# Reading the interface of a minibinder and a Streptomyces protein

The target is a secreted protein from Streptomyces, possibly a single domain of it. The site combines strands with neighbouring loops, and the binder is a 72-residue minibinder. All structures here are models, and all effects on binding are predicted from them rather than measured.

Target sequence: MKRIMCTVVAVLAFSGISQAPAQASGGAKNGEVSIGVIGEGLRVKEIRALLDGWEPGAQARVSLWQGGRWVREVRGWKYTSSEEAARHRYELAVWKMNTNFPHKSQLCVEFKGYDNQRACLTIQR

Starting binder: MIYSFQTKDADYYYDSDKATFTVKIKNPENFKSGFRSFMLMLLSMAKSEKAKKGIKKAYEKAEKEIEELLSQ

At the outset, the binder's first strand pairs with the target's backbone at G27, while its first helix lies across target R48, L50, D52 and H88. Each variant is built on the working design, the best so far, and compared with it.

## F5I and L42V

Q: What follows from F5I in the binder's first strand and L42V in its first helix?

A: The variant scores below the working design. F5 lay against target G27, A28, K29 and S34, whereas isoleucine reaches only G26 and G27. V42 loses leucine's contact with target P21, the binder moves, and its backbone bonds to G27 disappear. Either smaller side chain could be responsible.

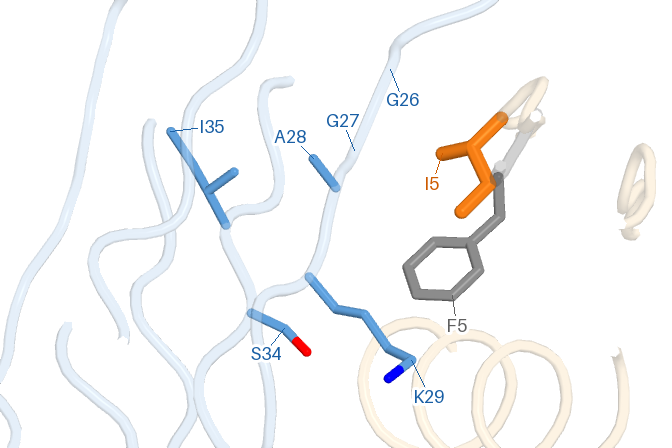
F5I beside target G26, G27, A28, K29 and S34, with the old side chain gray, the new one orange and the target blue. Dashes in these pictures mark polar contacts in a single prediction; the text counts only contacts that most of the models share.

## S44A

Q: How does S44A, in the first helix, fare?

A: It brings a large predicted loss. Serine hydrogen-bonds to target R48 and nestles against Y90 and L92, while alanine only grazes R48 and L92. The missing hydroxyl probably anchored the helix to that arginine.

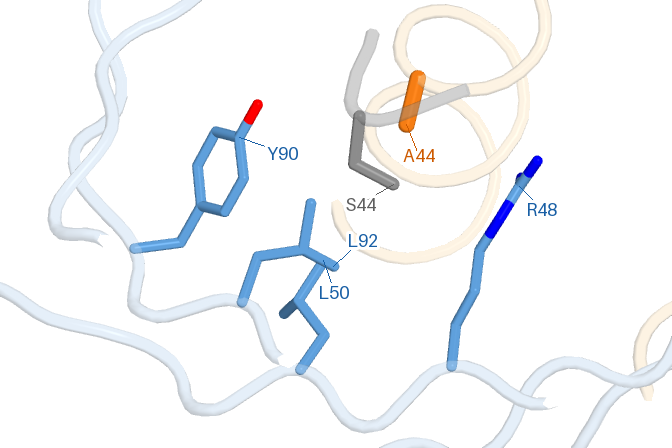
S44A with target R48, L50, Y90 and L92.

## F5Y

Q: What does adding a hydroxyl through F5Y do?

A: The variant is predicted to bind far more weakly. Tyrosine keeps phenylalanine's neighbours and adds a hydrogen bond to target S34, but the binder shifts and its L40 leaves target L50. Accommodating the hydroxyl may cost more than the new bond returns.

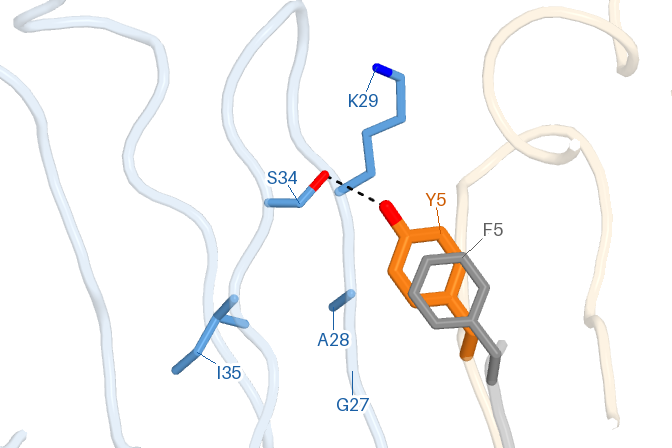
F5Y with target G27, A28, K29 and S34.

## S4E

Q: What happens with S4E in the first strand?

A: Predicted binding is essentially unchanged. Glutamate keeps the backbone bond to target G27 and adds pairing with S25. These bonds use main-chain atoms, which may explain the tolerance for a different side chain.

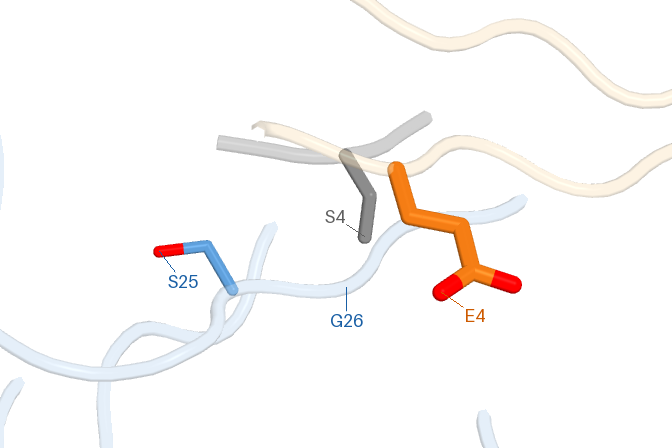
S4E with target S25 and G26.

## A19G and M45F

Q: What about A19G in the third strand with M45F in the first helix?

A: The pair scores about level with the working design. Glycine gives up alanine's faint contact with target L12 and F14. F45 stays against target R48 and trades P21 for I38, apparently an even exchange.

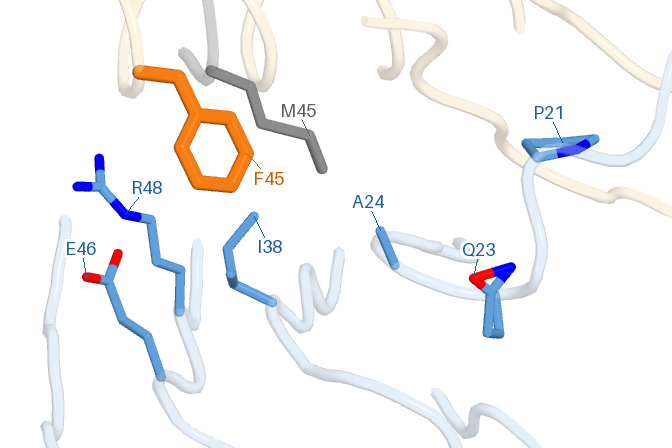
M45F with target P21, I38 and R48.

## Q6K and K56M

Q: How do Q6K in the first strand and K56M in the second helix compare?

A: They are expected neither to help nor to hurt. K6 preserves the backbone bond to target G27. M56 still rests on target A86 and H88 but lacks lysine's hydrogen bonds to them, suggesting those bonds contribute little.

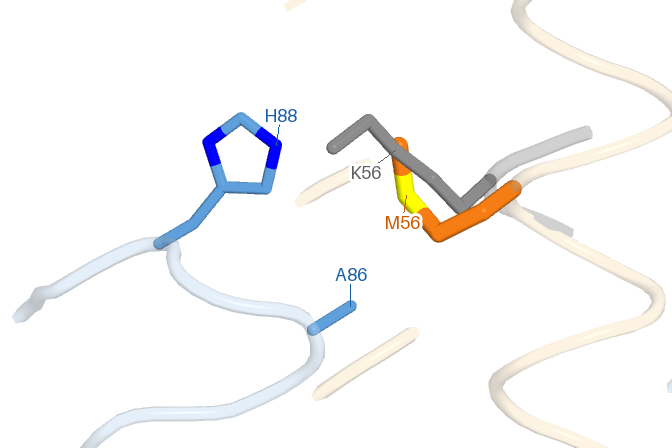
K56M with target A86 and H88.

## F5L and S44Y

Q: What comes of combining F5L and S44Y?

A: The variant scores far below the working design. The model cannot place the binder reliably, so new contacts cannot be read. Both the ring by target G27 to K29 and the serine bonded to target R48 are replaced, and their effects cannot be separated.

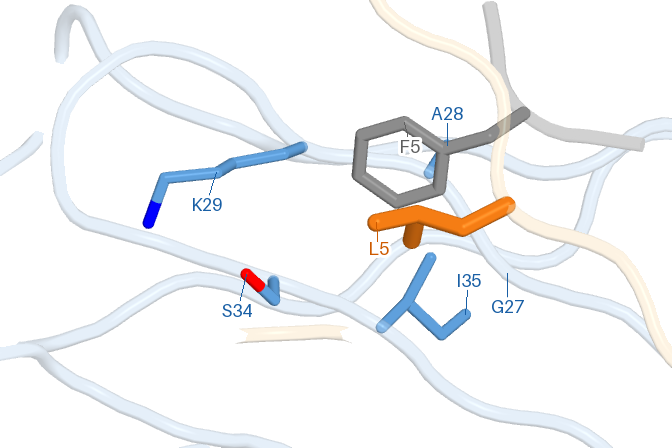
F5L with target G27, A28, K29 and S34.

## L42Y and I66L

Q: What is the effect of L42Y in the first helix and I66L in the second?

A: Together they are predicted to diminish binding. The bulkier Y42 meets target I17 instead of P21, while L66 leaves target V8 and merely brushes C6. Either change could loosen the nonpolar fit.

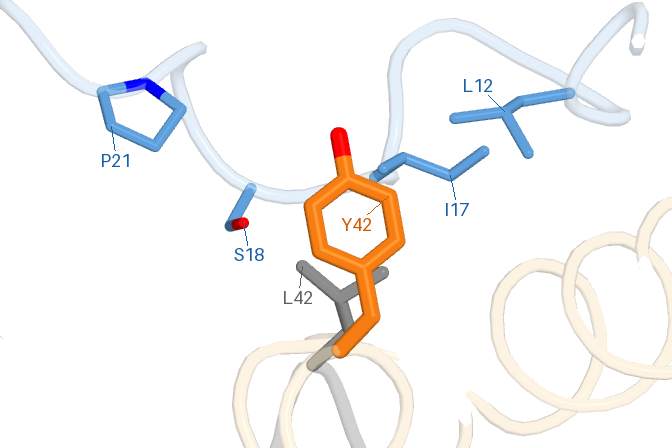
L42Y with target I17 and P21.

## K47M

Q: Does K47M, in a binder loop, change anything?

A: There is no clear predicted gain or loss. Neither side chain keeps in touch with the target. Elsewhere, binder R36 loses its salt bridge to target D52 as binder S37 hydrogen-bonds there, so that bridge looks replaceable.

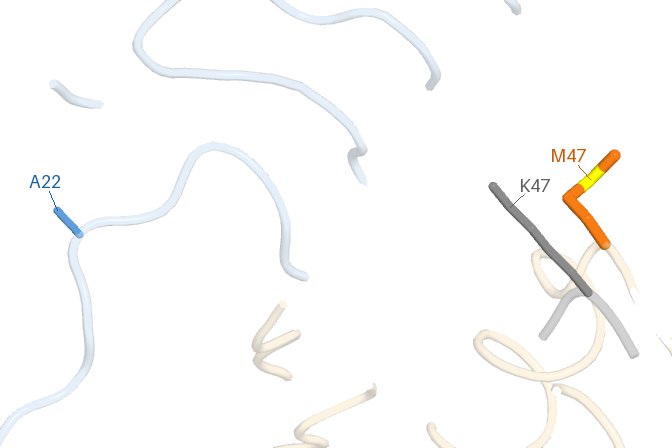
K47M with target A22.

## Q6E and T7S

Q: What do Q6E and T7S do at the end of the first strand?

A: This variant is predicted to bind more tightly and becomes the working design. E6 keeps the backbone bond to target G27, extends the pairing to K29 and touches A28. S7 lies against K29, as threonine did. Longer strand pairing is a plausible cause, though neither substitution is tested alone.

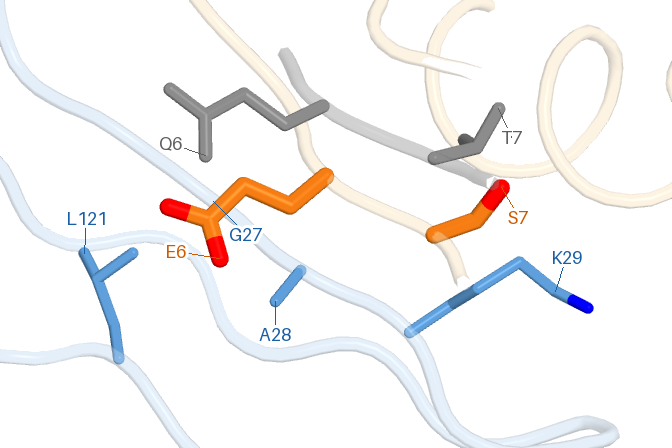
Q6E and T7S with target G27, A28 and K29.

## I25V

Q: How does shortening a third-strand side chain with I25V turn out?

A: It scores much the same as the working design. Isoleucine by now only skims target I4, M5 and C6, and valine settles against V8 as the binder repositions. This contact seems adaptable.

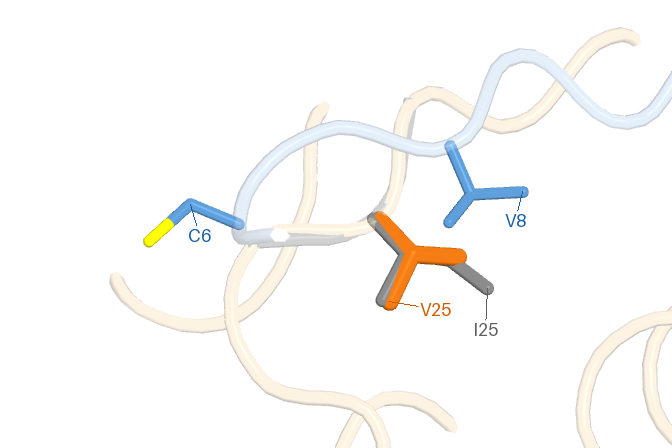
I25V with target C6 and V8, the old binder overlaid on the new pose.

## M45Q

Q: What happens when M45Q makes this helix position polar?

A: It is predicted to boost binding and is carried forward. Glutamine lies against target I38 and R48, just as methionine does in the preceding design. The binder shifts, its Y3 gains hydrogen bonds to the backbone of target G26 and V37, and its R36 loses the salt bridge to D52. An amide of similar length may suit this partly polar spot, but the local contacts do not explain the gain.

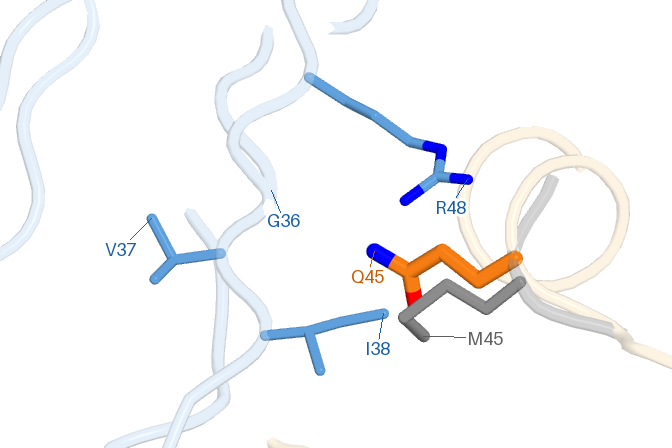
M45Q with target G36, V37, I38 and R48, the old binder overlaid on the new pose.

## F5W and G34Q

Q: What results from F5W in the first strand with G34Q in the first helix?

A: They are expected to hurt badly. Tryptophan covers target G26 to A28 but loses K29 and S34, while Q34 presses on K29, which glycine hardly reached. The binder moves and its Y3 loses its hydrogen bonds. Crowding from either larger residue is plausible.

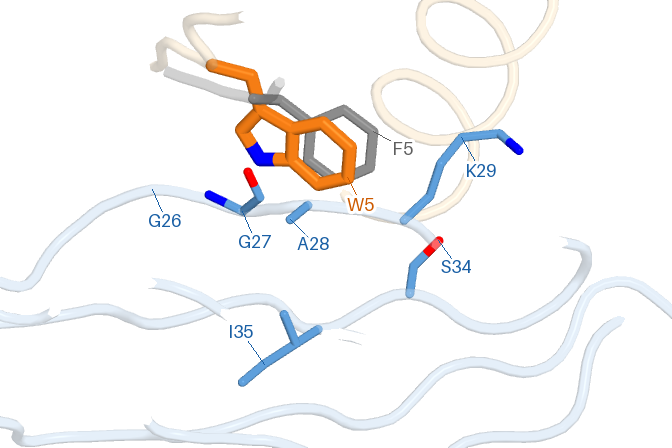
F5W with target G26, G27, A28, K29 and S34.

## Q45S and L69I

Q: And Q45S in the first helix with L69I in the second?

A: The result is a predicted loss. Serine, probably too short, leaves target I38 and only grazes P21 and R48. I69 loses leucine's contact with target C6, and binder Y3 again loses its hydrogen bonds. Either substitution may contribute.

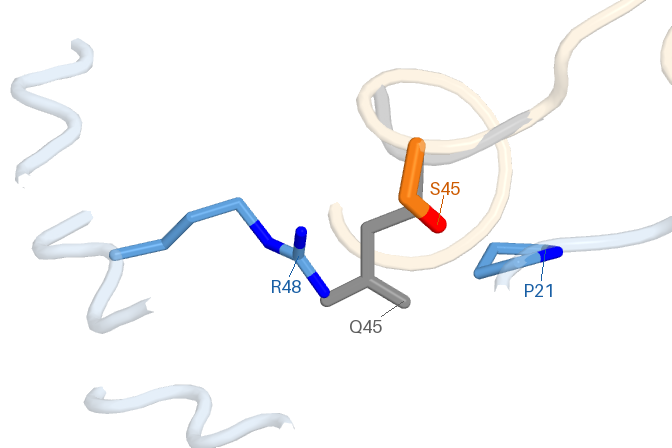
Q45S with target P21 and R48, the old binder overlaid on the new pose.

## Y3S and A62K

Q: How do Y3S in the first strand and A62K in the second helix fare?

A: Predicted binding holds about steady. S3 still touches target S25 but lacks tyrosine's bonds to G26 and V37, and K62 gives up a slight contact with target I4. New backbone pairing between binder S4 and target S25 may compensate, so the tyrosine appears dispensable.

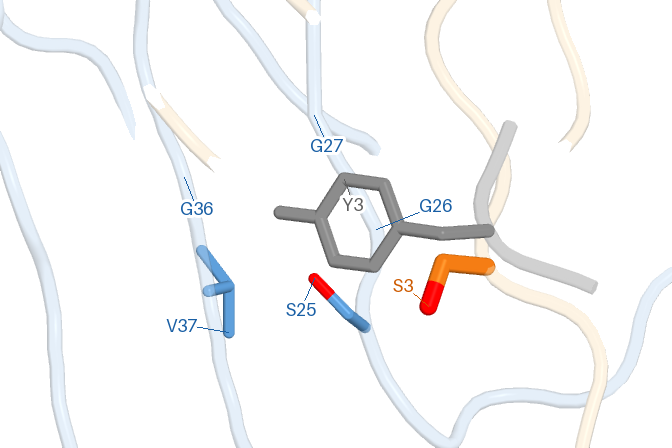
Y3S with target S25, G26 and V37.

## K18D and K56Y

Q: What follows from K18D in a loop and K56Y in the second helix?

A: The variant scores below the working design. D18 comes just within reach of target R3, where lysine had no lasting contact, and Y56 leans on target A86, which lysine by now only brushed. Binder Y3 loses its hydrogen bonds as the complex rearranges, but Y3S tolerated that, so the contacts leave the cause unclear.

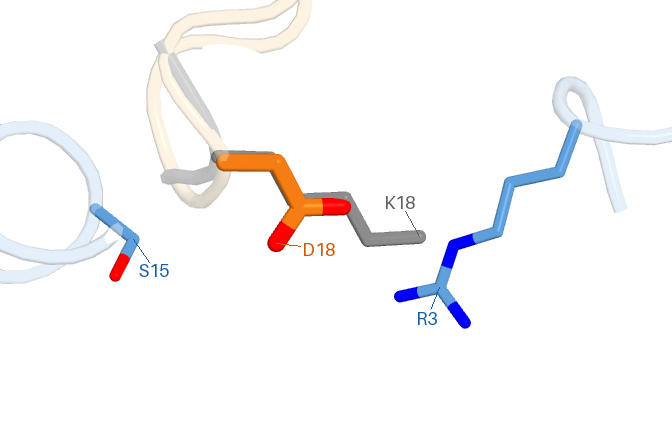
K18D with target R3 and S15, the old binder overlaid on the new pose.

## The final design

The best design carries Q6E, T7S and M45Q. It scores far above the start, and its interface is modelled with confidence.

Final binder: MIYSFESKDADYYYDSDKATFTVKIKNPENFKSGFRSFMLMLLSQAKSEKAKKGIKKAYEKAEKEIEELLSQ

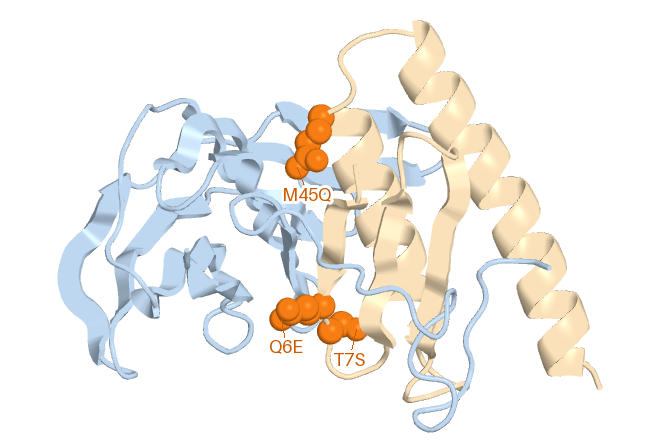
The whole final complex, target pale blue and binder pale orange, with side chains that differ from the start as orange spheres.

## What this target wants from a binder

The predictions favor a binder strand that pairs with target G27 and K29, as it does with E6 and S7, and a phenylalanine at binder position 5 lying over target G27 to K29 and S34. Every variant replacing that ring scores lower, though only tyrosine is tested alone.

On the first helix, they favor the small hydroxyl of S44 bonded to target R48, and glutamine at position 45 beside target I38 and R48. Binder L40 and M41 supply nonpolar contact in the models but are never varied. Binder positions 4, 25 and 47 each tolerate the substitution tried.

The clearest things to avoid are removing the hydroxyl at position 44 and adding one at position 5. Extra hydrogen bonds or salt bridges do not by themselves improve predicted binding, and they appear to matter less than keeping the strand and helix seated together.